# Fitting a nanobody to a basic, greasy groove

The target is the RNA 2',3'-cyclic phosphodiesterase from Thermicanus, one of a family of enzymes that act on cyclic phosphates at RNA ends. The binder is a nanobody, a single antibody domain that reaches its target mainly through three loops, CDR1 to CDR3.

Target sequence: MQDKKARVFIAIPFPGDQRPLISSWMEKAKKKIPFKRWVHQDDLHITLQFLGDTPAELLPSVRKKLHLLVQENPPFSLLLTGLGFFGKKEAPRVLWGAVDGVDGAFKQLLTLRQKVVQLMGEIGFQPEERPYRPHLTLARHYMEGEAPFPPLHELERGKRGIPPFPASKEVPLPFLVNEIVLYKTHFGQTPMYEVLDRFPLRGPASPHQYFNAKPS

Starting binder: QVQLQESGGGLVQAGGSLRLSCAASGSISSDNIMGWYRQAPGKEREFVAGINTDGDTDYADSVKGRFTISRDNAKNTVYLQMNSLKPEDTAVYYCAVLVLVVDKDGNTPYDEDLYWGQGTQVTVSS

This is the structural model for those sequences.
């Protein structure tokens, strides 16, 4: 089998030690909430950029740019703050975990994404023209032949025999962003995404963190 | 919202041929992969063949040299020509498309999604 192209994307993996918490909730929710597909815990991620079908000979250049990027970008923490959806209210196409941050962390995420897009542009990848909307996908394709999708707050607060989602705006779930990953998509596999390489964030602490040390 | 309509399944004797078709409709990004999976009784669903919009193909080892995937981008239709069929090819064949999700306002959430057809039965008698 000759694989001249790989379908790849660059993302922040959801931390492995916290995946069981989200997966436990999803396993209980899937019994009551009829989405066609629920994300495997090892596929949990926040996309930074889809590269698409990429010639294998270009992957060393992608890796080189990402290696340089992470030397200048430190780890940071984000928050899960609840649930959201894309698509129809009564039958969403996507259910996701809402991503936010405190003390400039969300802007740091947006800046990291912008730097990825810039570096990929230098080797010929065109950026998405649409706005970036970071999120943690949990499930896809609510089945319209079923009862209408319940109000979102009922899922968050743990009604209908489902435990509360592990995060809310009132009690957010922090998680560490300490690496970015180059993933390859495998059509028809579960988990769907193969890690081609990991790029730990190793940049120095930002001057904001040093000069504006938080009391926490 | 992608809908997939398969056709072309049926009963055929070993050594025979069948051609499957699948038309995709709805919101399909221009950067997609179409393909086929199959599920025999008591077995897990397995990859058969895939094709991207540039015409690059991939095949499971069990079908290489016997099956040919092709597509018509203008019609968003994928075809699977199955030659030299064996009883082991008996399965429900599912059309699938992997697309980049696009919301109603044209905003892309930077996420991929896999849509499945309802399947078409292929039975190869010995």
């Amino acid at each position: 089998m000759q694989d001249k192209k790989a379908r790849v994307f660059i993302a922040i993996p959801f931390p492995g030690d916290q995946r069981p918490l989200i997966s436990s909730w999803m396993e209980k929710a899937k019994k009551k909430i009829p989405f066609k597909r629920w994300v495997h815990q090892d596929d949990l991620h926040i996309t930074l950029q889809f590269l698409g079908d990429t010639p294998a000979e270009l992957l060393p250049s992608v890796r080189k740019k990402l290696h340089l990027l992470v030397q200048e970008n430190p780890p940071f923490s984000l928050l899960l703050t609840g649930l959201g959806f894309f698509g129809k209210k009564e039958a969403p196409r996507v259910l996701w975990g809402a991503v936010d941050g405190v003390d400039g962390a969300f802007k740091q995420l947006l800046t990291l994404r912008q730097k990825v897009v810039q570096l990929m542009g230098e080797i010929g990848f065109q950026p998405e023209e649409r706005p970036y909307r970071p999120h943690l996908t949990l499930a896809r394709h609510y089945m319209e032949g079923e009862a209408p999708f319940p109000p979102l707050h009922e899922l968050e607060r743990g009604k209908r025999g489902i435990p509360p989602f592990p995060a809310s705006k009132e009690v957010p779930l922090p998680f560490l962003v300490n690496e970015i990953v180059l993933y390859k998509t495998h059509f028809g596999q579960t988990p769907m995404y193969e890690v081609l390489d990991r790029f730990p964030l190793r940049g120095p602490a930002s001057p904001h963190q040093y000069f504006n040390a938080k009391p926490s | 919202q992608v809908q997939l309509q398969e056709s072309g399944g049926g009963l055929v004797q070993a050594g025979g041929s069948l051609r499957l078709s699948c038309a995709a409709s709805g919101s399909i990004s221009s950067d997609n992969i179409m393909g086929w999976y199959r599920q025999a009784p008591g077995k897990e669903r397995e990859f058969v063949a895939g094709i991207n919009t540039d015409g690059d193909t991939d095949y499971a080892d069990s079908v290489k040299g016997r099956f040919t995937i092709s597509r018509d981008n203008a019609k968003n239709t994928v075809y699977l020509q199955m030659n030299s069929l064996k009883p082991e090819d008996t399965a429900v064949y599912y059309c699938a498309v992997l697309v980049l999700v696009v919301d109603k306002d044209g905003n892309t959430p930077y996420d991929e999604d896999l849509y499945w057809g309802q399947g078409t039965q292929v039975t190869v008698s010995s």

Both chains are numbered sequentially as shown, not by an antibody scheme. All the structures and binding outcomes described here were computed; none was measured.

The site poses a mixed chemical problem. It is rich in positive charge (K5, R7, R37, R93, R130, R133, R140), yet greasy side chains (F50, F86, F187, M192) lie among those charges, and the acids D53 and E128 interrupt them. A binder must therefore supply negative charge, greasy surface and polar groups, each in its proper place. The starting nanobody set D54, D103, D111, E112 and D113 against target bases, and I33, A96, L98 and L114 against target F187. Below, "the parent" means the best design so far.

## I33F, N107H, P109Y and Y115W

The first mutant carried one swap in CDR1, I33F, and three in CDR3: N107H, P109Y and Y115W. It was predicted to bind far worse, so the starting design remained the parent. There, I33 lay against target R7 and F187, N107 against P131, P109 against F86 and Y115 against H141. The mutant's modelled placement was too uncertain to show what replaced these contacts. All four new side chains were larger, so crowding is a plausible cause, but no single swap can be blamed.

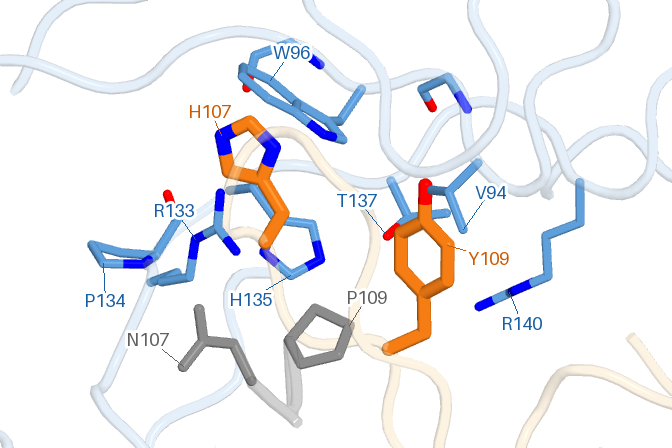
P109Y and N107H near target R133, P134 and H135, with the old side chains gray, the new ones orange and the target's residues blue. Only one of the repeated predictions is pictured each time, with dashes for its possible hydrogen bonds; the discussion ignores those that don't recur across predictions.

## G35I and E112D

The next mutant joined G35I in CDR1 to E112D in CDR3, and it ranked far lower than the parent, which was kept. G35 had only grazed target F187. E112 was far busier, with a salt bridge to R7, a side-chain hydrogen bond to T185 and contact with F50. No trustworthy pose emerged for the mutant. Aspartate keeps the charge but is shorter, so it may have failed to reach the same partners; G35I could equally have done the harm.

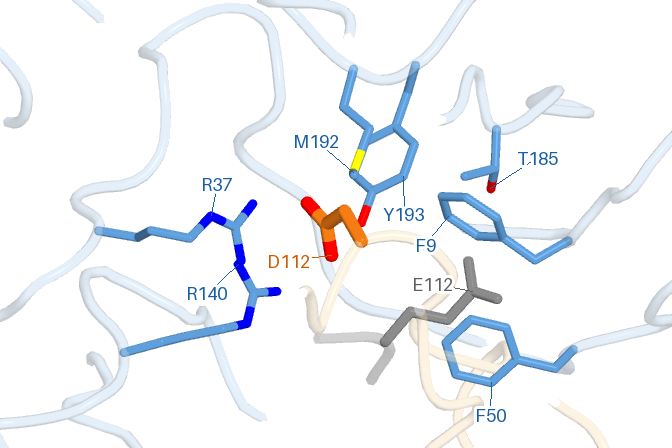
E112D near target F50, R140 and T185.

## N52L and L114F

Here N52L in CDR2 was paired with L114F in CDR3. The pair was computed to be strongly unfavorable, and the parent stood. N52 had hydrogen-bonded to target D53, while L114 had rested against R37 and F187. The mutant's contacts could not be read reliably. Leucine cannot form the side-chain hydrogen bond that asparagine made, which may account for part of the loss, though L114F was changed at the same time.

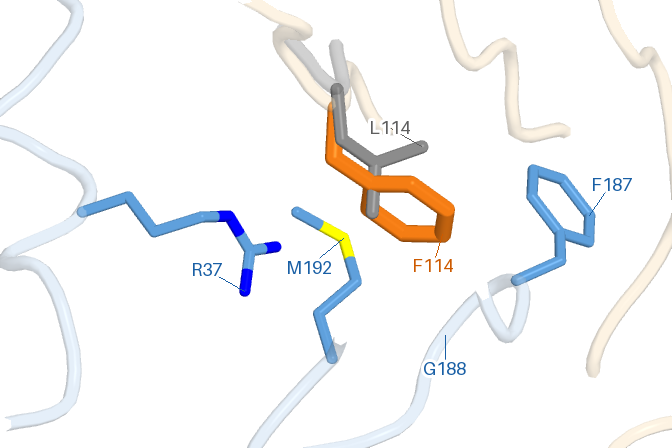
L114F near target R37, F187 and M192.

## T108V and L114V

Two CDR3 swaps, T108V and L114V, were made together. They were predicted to diminish binding greatly, and the parent was retained. T108 had hydrogen-bonded to target R130, and L114 had covered F187 and part of R37. Again the model gave no dependable placement. Valine is smaller than leucine and would offer F187 less greasy surface, a possible reason that leaves the share of T108V unknown.

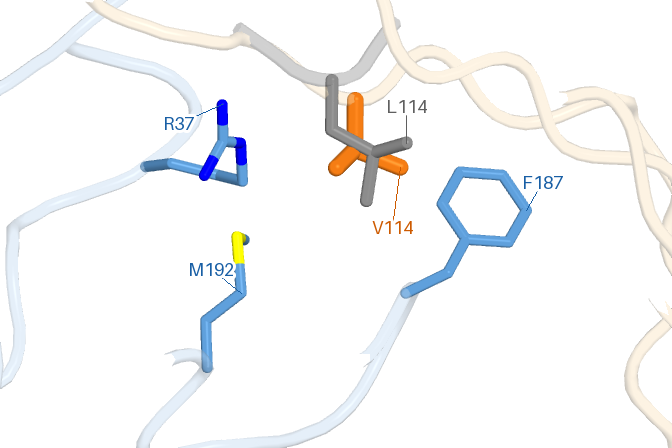
L114V near target R37, F187 and M192.

## I33V, L100T, V102R and T108G

This mutant combined I33V in CDR1 with L100T, V102R and T108G in CDR3. It was predicted to bind better and became the new parent. V33 kept the contacts of I33 with target R7 and F187. T100 gave up L100's contact with F50, and G108 gave up T108's hydrogen bond to R130. R102, however, formed a salt bridge with E128, where V102 had made only slight contact with the target. That pairing of opposite charges may have helped, but the four swaps cannot be separated.

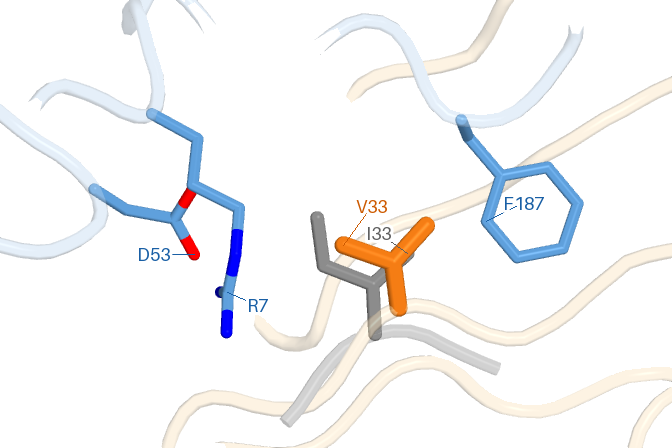
I33V near target R7, D53 and F187.

## V33T, V101T, Y110G and Y115S

Four swaps followed: V33T in CDR1 and V101T, Y110G and Y115S in CDR3. The mutant ranked lower, and the parent was unchanged. T33 still met target F187 but lost R7, and T101 only skimmed R93. Y110 had touched F86, R133 and H135, whereas G110 touched nothing lasting. S115 lost Y115's hydrogen bond to R93 and most of its contact with H141. The likeliest reason is the loss of side-chain surface, including two aromatic rings, although the swaps were not tested singly.

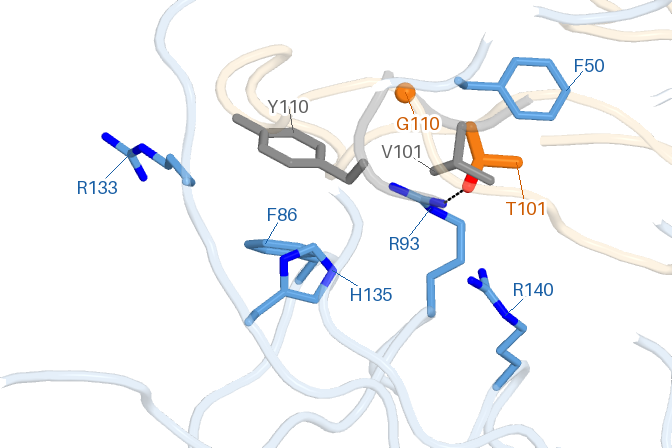
Y110G and V101T near target F86, R93 and H135.

## A96V and D113S

In CDR3, A96V was combined with D113S. The predicted loss was large, and the parent held its place. V96 still lay against target F187, as A96 had. D113 had formed a salt bridge with R93, hydrogen-bonded to H141 and rested on R140; S113 merely brushed R140. Removing a negative charge from beside arginines probably explains much of the drop, though A96V was never examined alone.

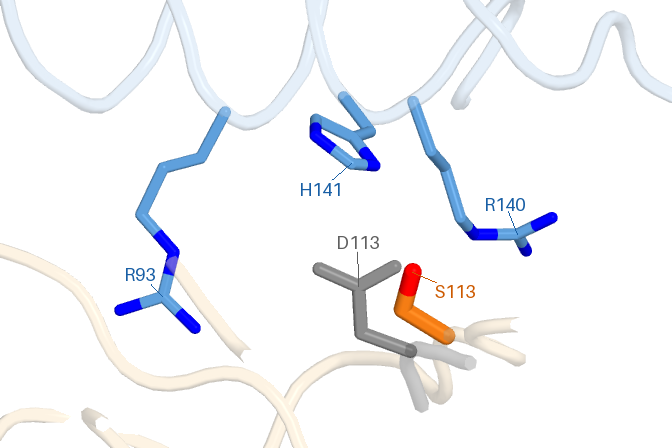
D113S near target R93, R140 and H141.

## G106Y and P109E

Another CDR3 pair, G106Y and P109E, was computed to be far less favorable than the parent, which was not replaced. Y106 gained contact with target R93 and V94, and D103 gained a salt bridge with R93. Against this, E109 left F50 for Y132, and the neighboring Y110 lost F86 and R133. The lost aromatic contacts may have outweighed the new ones, but the contact changes point both ways and do not settle the matter.

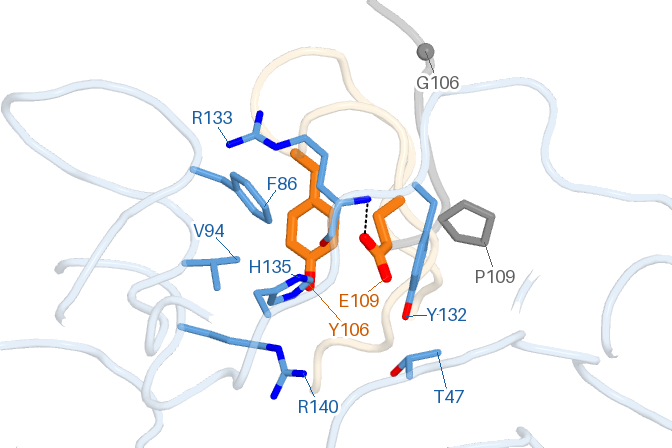
P109E and G106Y near target F86, V94 and Y132.

## G35P, D54N, G106S and N107G

This mutant spread its swaps over all three loops: G35P in CDR1, D54N in CDR2, and G106S and N107G in CDR3. It was predicted to bind far worse, leaving the parent in place. D54 had formed a salt bridge with target K5, while G35, G106 and N107 had made only light contacts. The mutant's pose was too uncertain to interpret. Asparagine carries no charge to pair with K5, which could have contributed, but the other three swaps remain suspects.

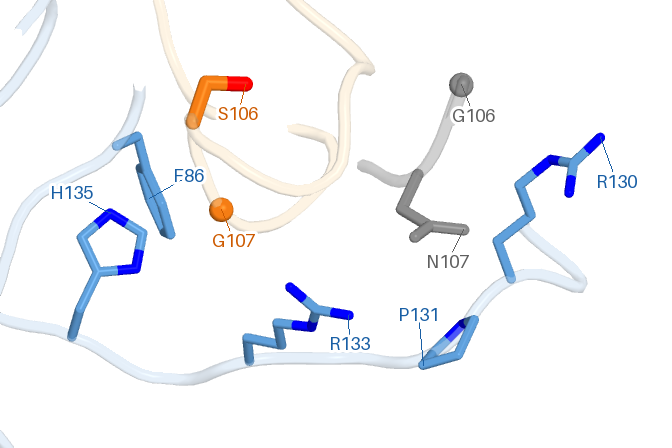
N107G and G106S near target F86, R130 and R133.

## G106S

G106S was then tried alone in CDR3. It was predicted to boost binding, and the mutant became the parent. Where G106 had barely met target R130, S106 rested on F86. Nearby, T100 gained a hydrogen bond to R7, and the backbones of G108 and Y110 gained bonds to R130 and E128. V33 lost its contact with R7. A small polar side chain apparently suited this spot better than none, and the result suggests that G106S was not by itself what undid the previous mutant.

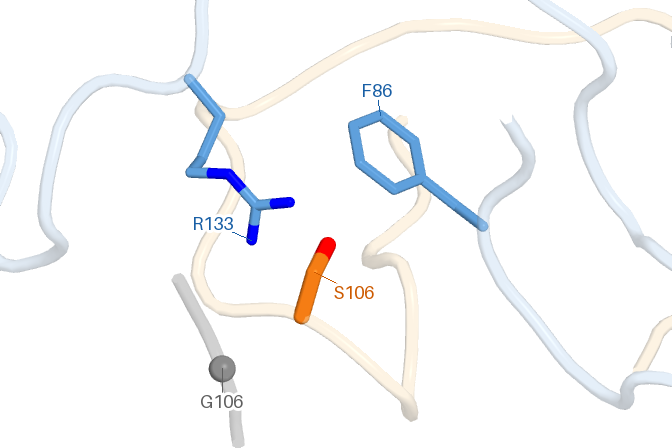
G106S near target F86 and R133.

## D54G

A single CDR2 swap, D54G, came next. Binding was predicted to be worse, and the parent was kept. D54's salt bridge with target K5 disappeared, and G54 only grazed Q2 and D3. N52 gained a hydrogen bond to the backbone of K5, and D111 a salt bridge with R93, yet the ranking still fell. Since nothing else was changed, the loss can be assigned to this swap, most simply through the missing negative charge.

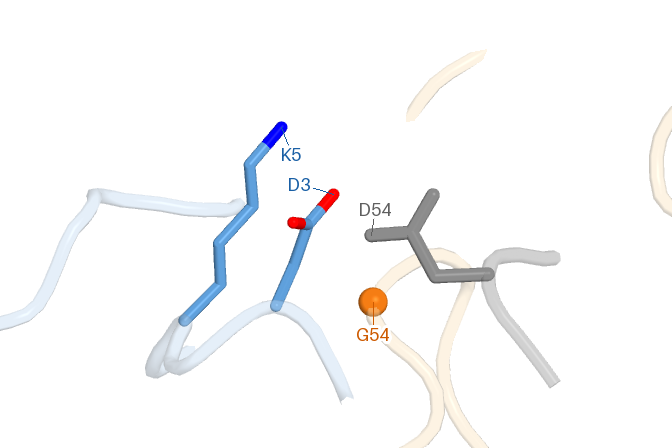
D54G near target D3 and K5.

## D58N and P109F

D58N in CDR2 was tested with P109F in CDR3, and the mutant showed a predicted loss; the parent remained. Residue 58 made no lasting contact with the target before or after. F109 settled on target F86 and H135, where P109 had made only glancing contacts. On paper that looks like an improvement, so the contacts do not explain the result.

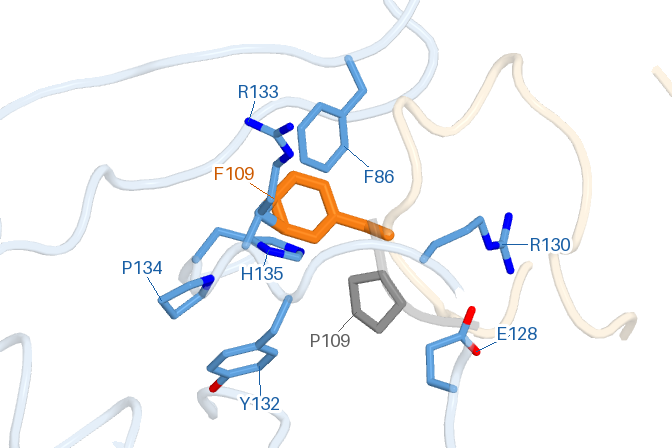
P109F near target F86, R133 and H135.

## N52L

N52L returned, this time alone. It ranked far lower, and the parent was not displaced. In this parent N52 had no steady contact with the target, while L52 lay against K5 and D53. More contact did not mean better predicted binding. A plausible reason is that leucine set a greasy side chain between two charged residues and could satisfy neither.

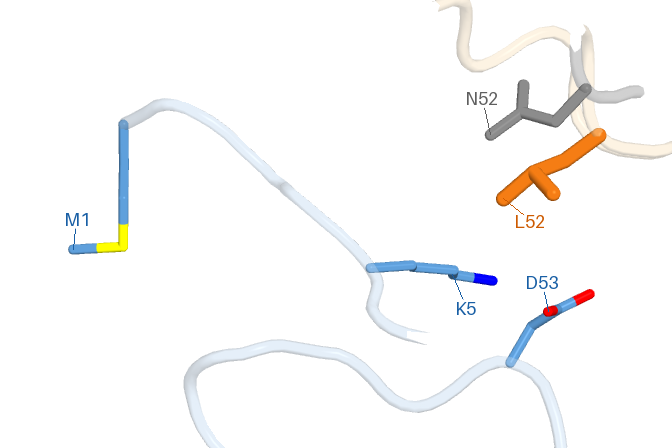
N52L near target K5 and D53.

## D56E and T100L

The last mutant paired D56E in CDR2 with T100L in CDR3. It was computed to be favorable and replaced the parent. D56 had made no steady contact; E56 rested on target K4 and hydrogen-bonded to the backbone of K5. L100 kept T100's contact with F50 but lost its hydrogen bond to R7. Glutamate's extra length probably let it reach the lysine strand, though the share of T100L is unknown.

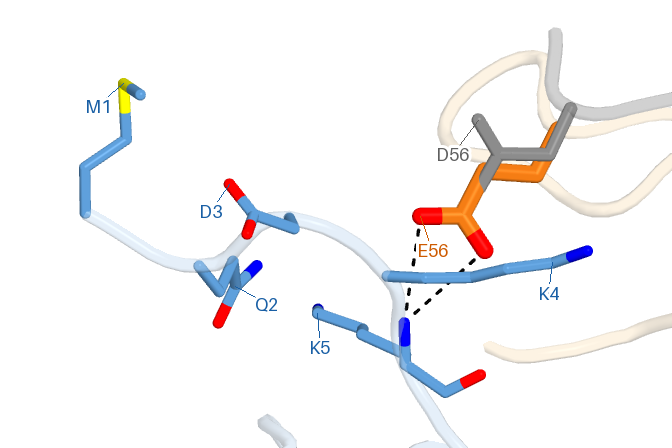
D56E near target K4 and K5.

## The best design

This last mutant was the best overall, and it was predicted to bind far better than the starting design. It differs from the start by I33V, D56E, V102R, G106S and T108G, with L100 restored.

Final binder: QVQLQESGGGLVQAGGSLRLSCAASGSISSDNVMGWYRQAPGKEREFVAGINTDGETDYADSVKGRFTISRDNAKNTVYLQMNSLKPEDTAVYYCAVLVLVRDKDSNGPYDEDLYWGQGTQVTVSS

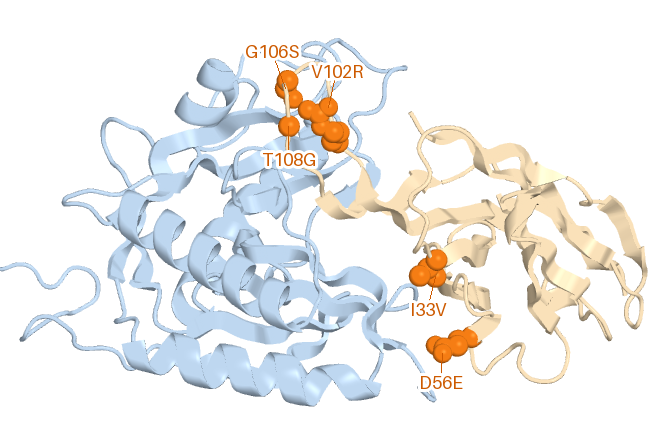
The whole final complex, with the target pale blue, the binder pale orange and the side chains that differ from the start shown as orange spheres.

## What this target wants from a binder

The predictions favor acids facing the target's bases. D54 opposite K5 has the clearest support, because D54G was tested alone. E112 near R7 and D113 near R37, R93 and R140 also appear to matter, though their swaps came in company. E56 likely adds a useful reach toward K4 and K5.

Around target F187, the predictions favor modest greasy side chains: V33, A96, L98 and L114. Both larger and smaller replacements for L114 fell in mixed mutants. Position 100 is unsettled, since threonine and leucine each arrived in a favorable mutant.

Position 52 should stay polar: leucine failed there even alone. Serine is favored at 106, and tyrosine there failed only alongside P109E. P109 looks worth keeping, as tyrosine, glutamate and phenylalanine all lost, though never alone. G35 is similarly suspect to alter, and Y110 and Y115 seem to earn their aromatic rings. R102 is less certain, because in the final model it lies near R130, a like charge, rather than E128.

What to avoid, then, is losing acids that face bases, placing greasy side chains between charges, and counting contacts as if each were a gain.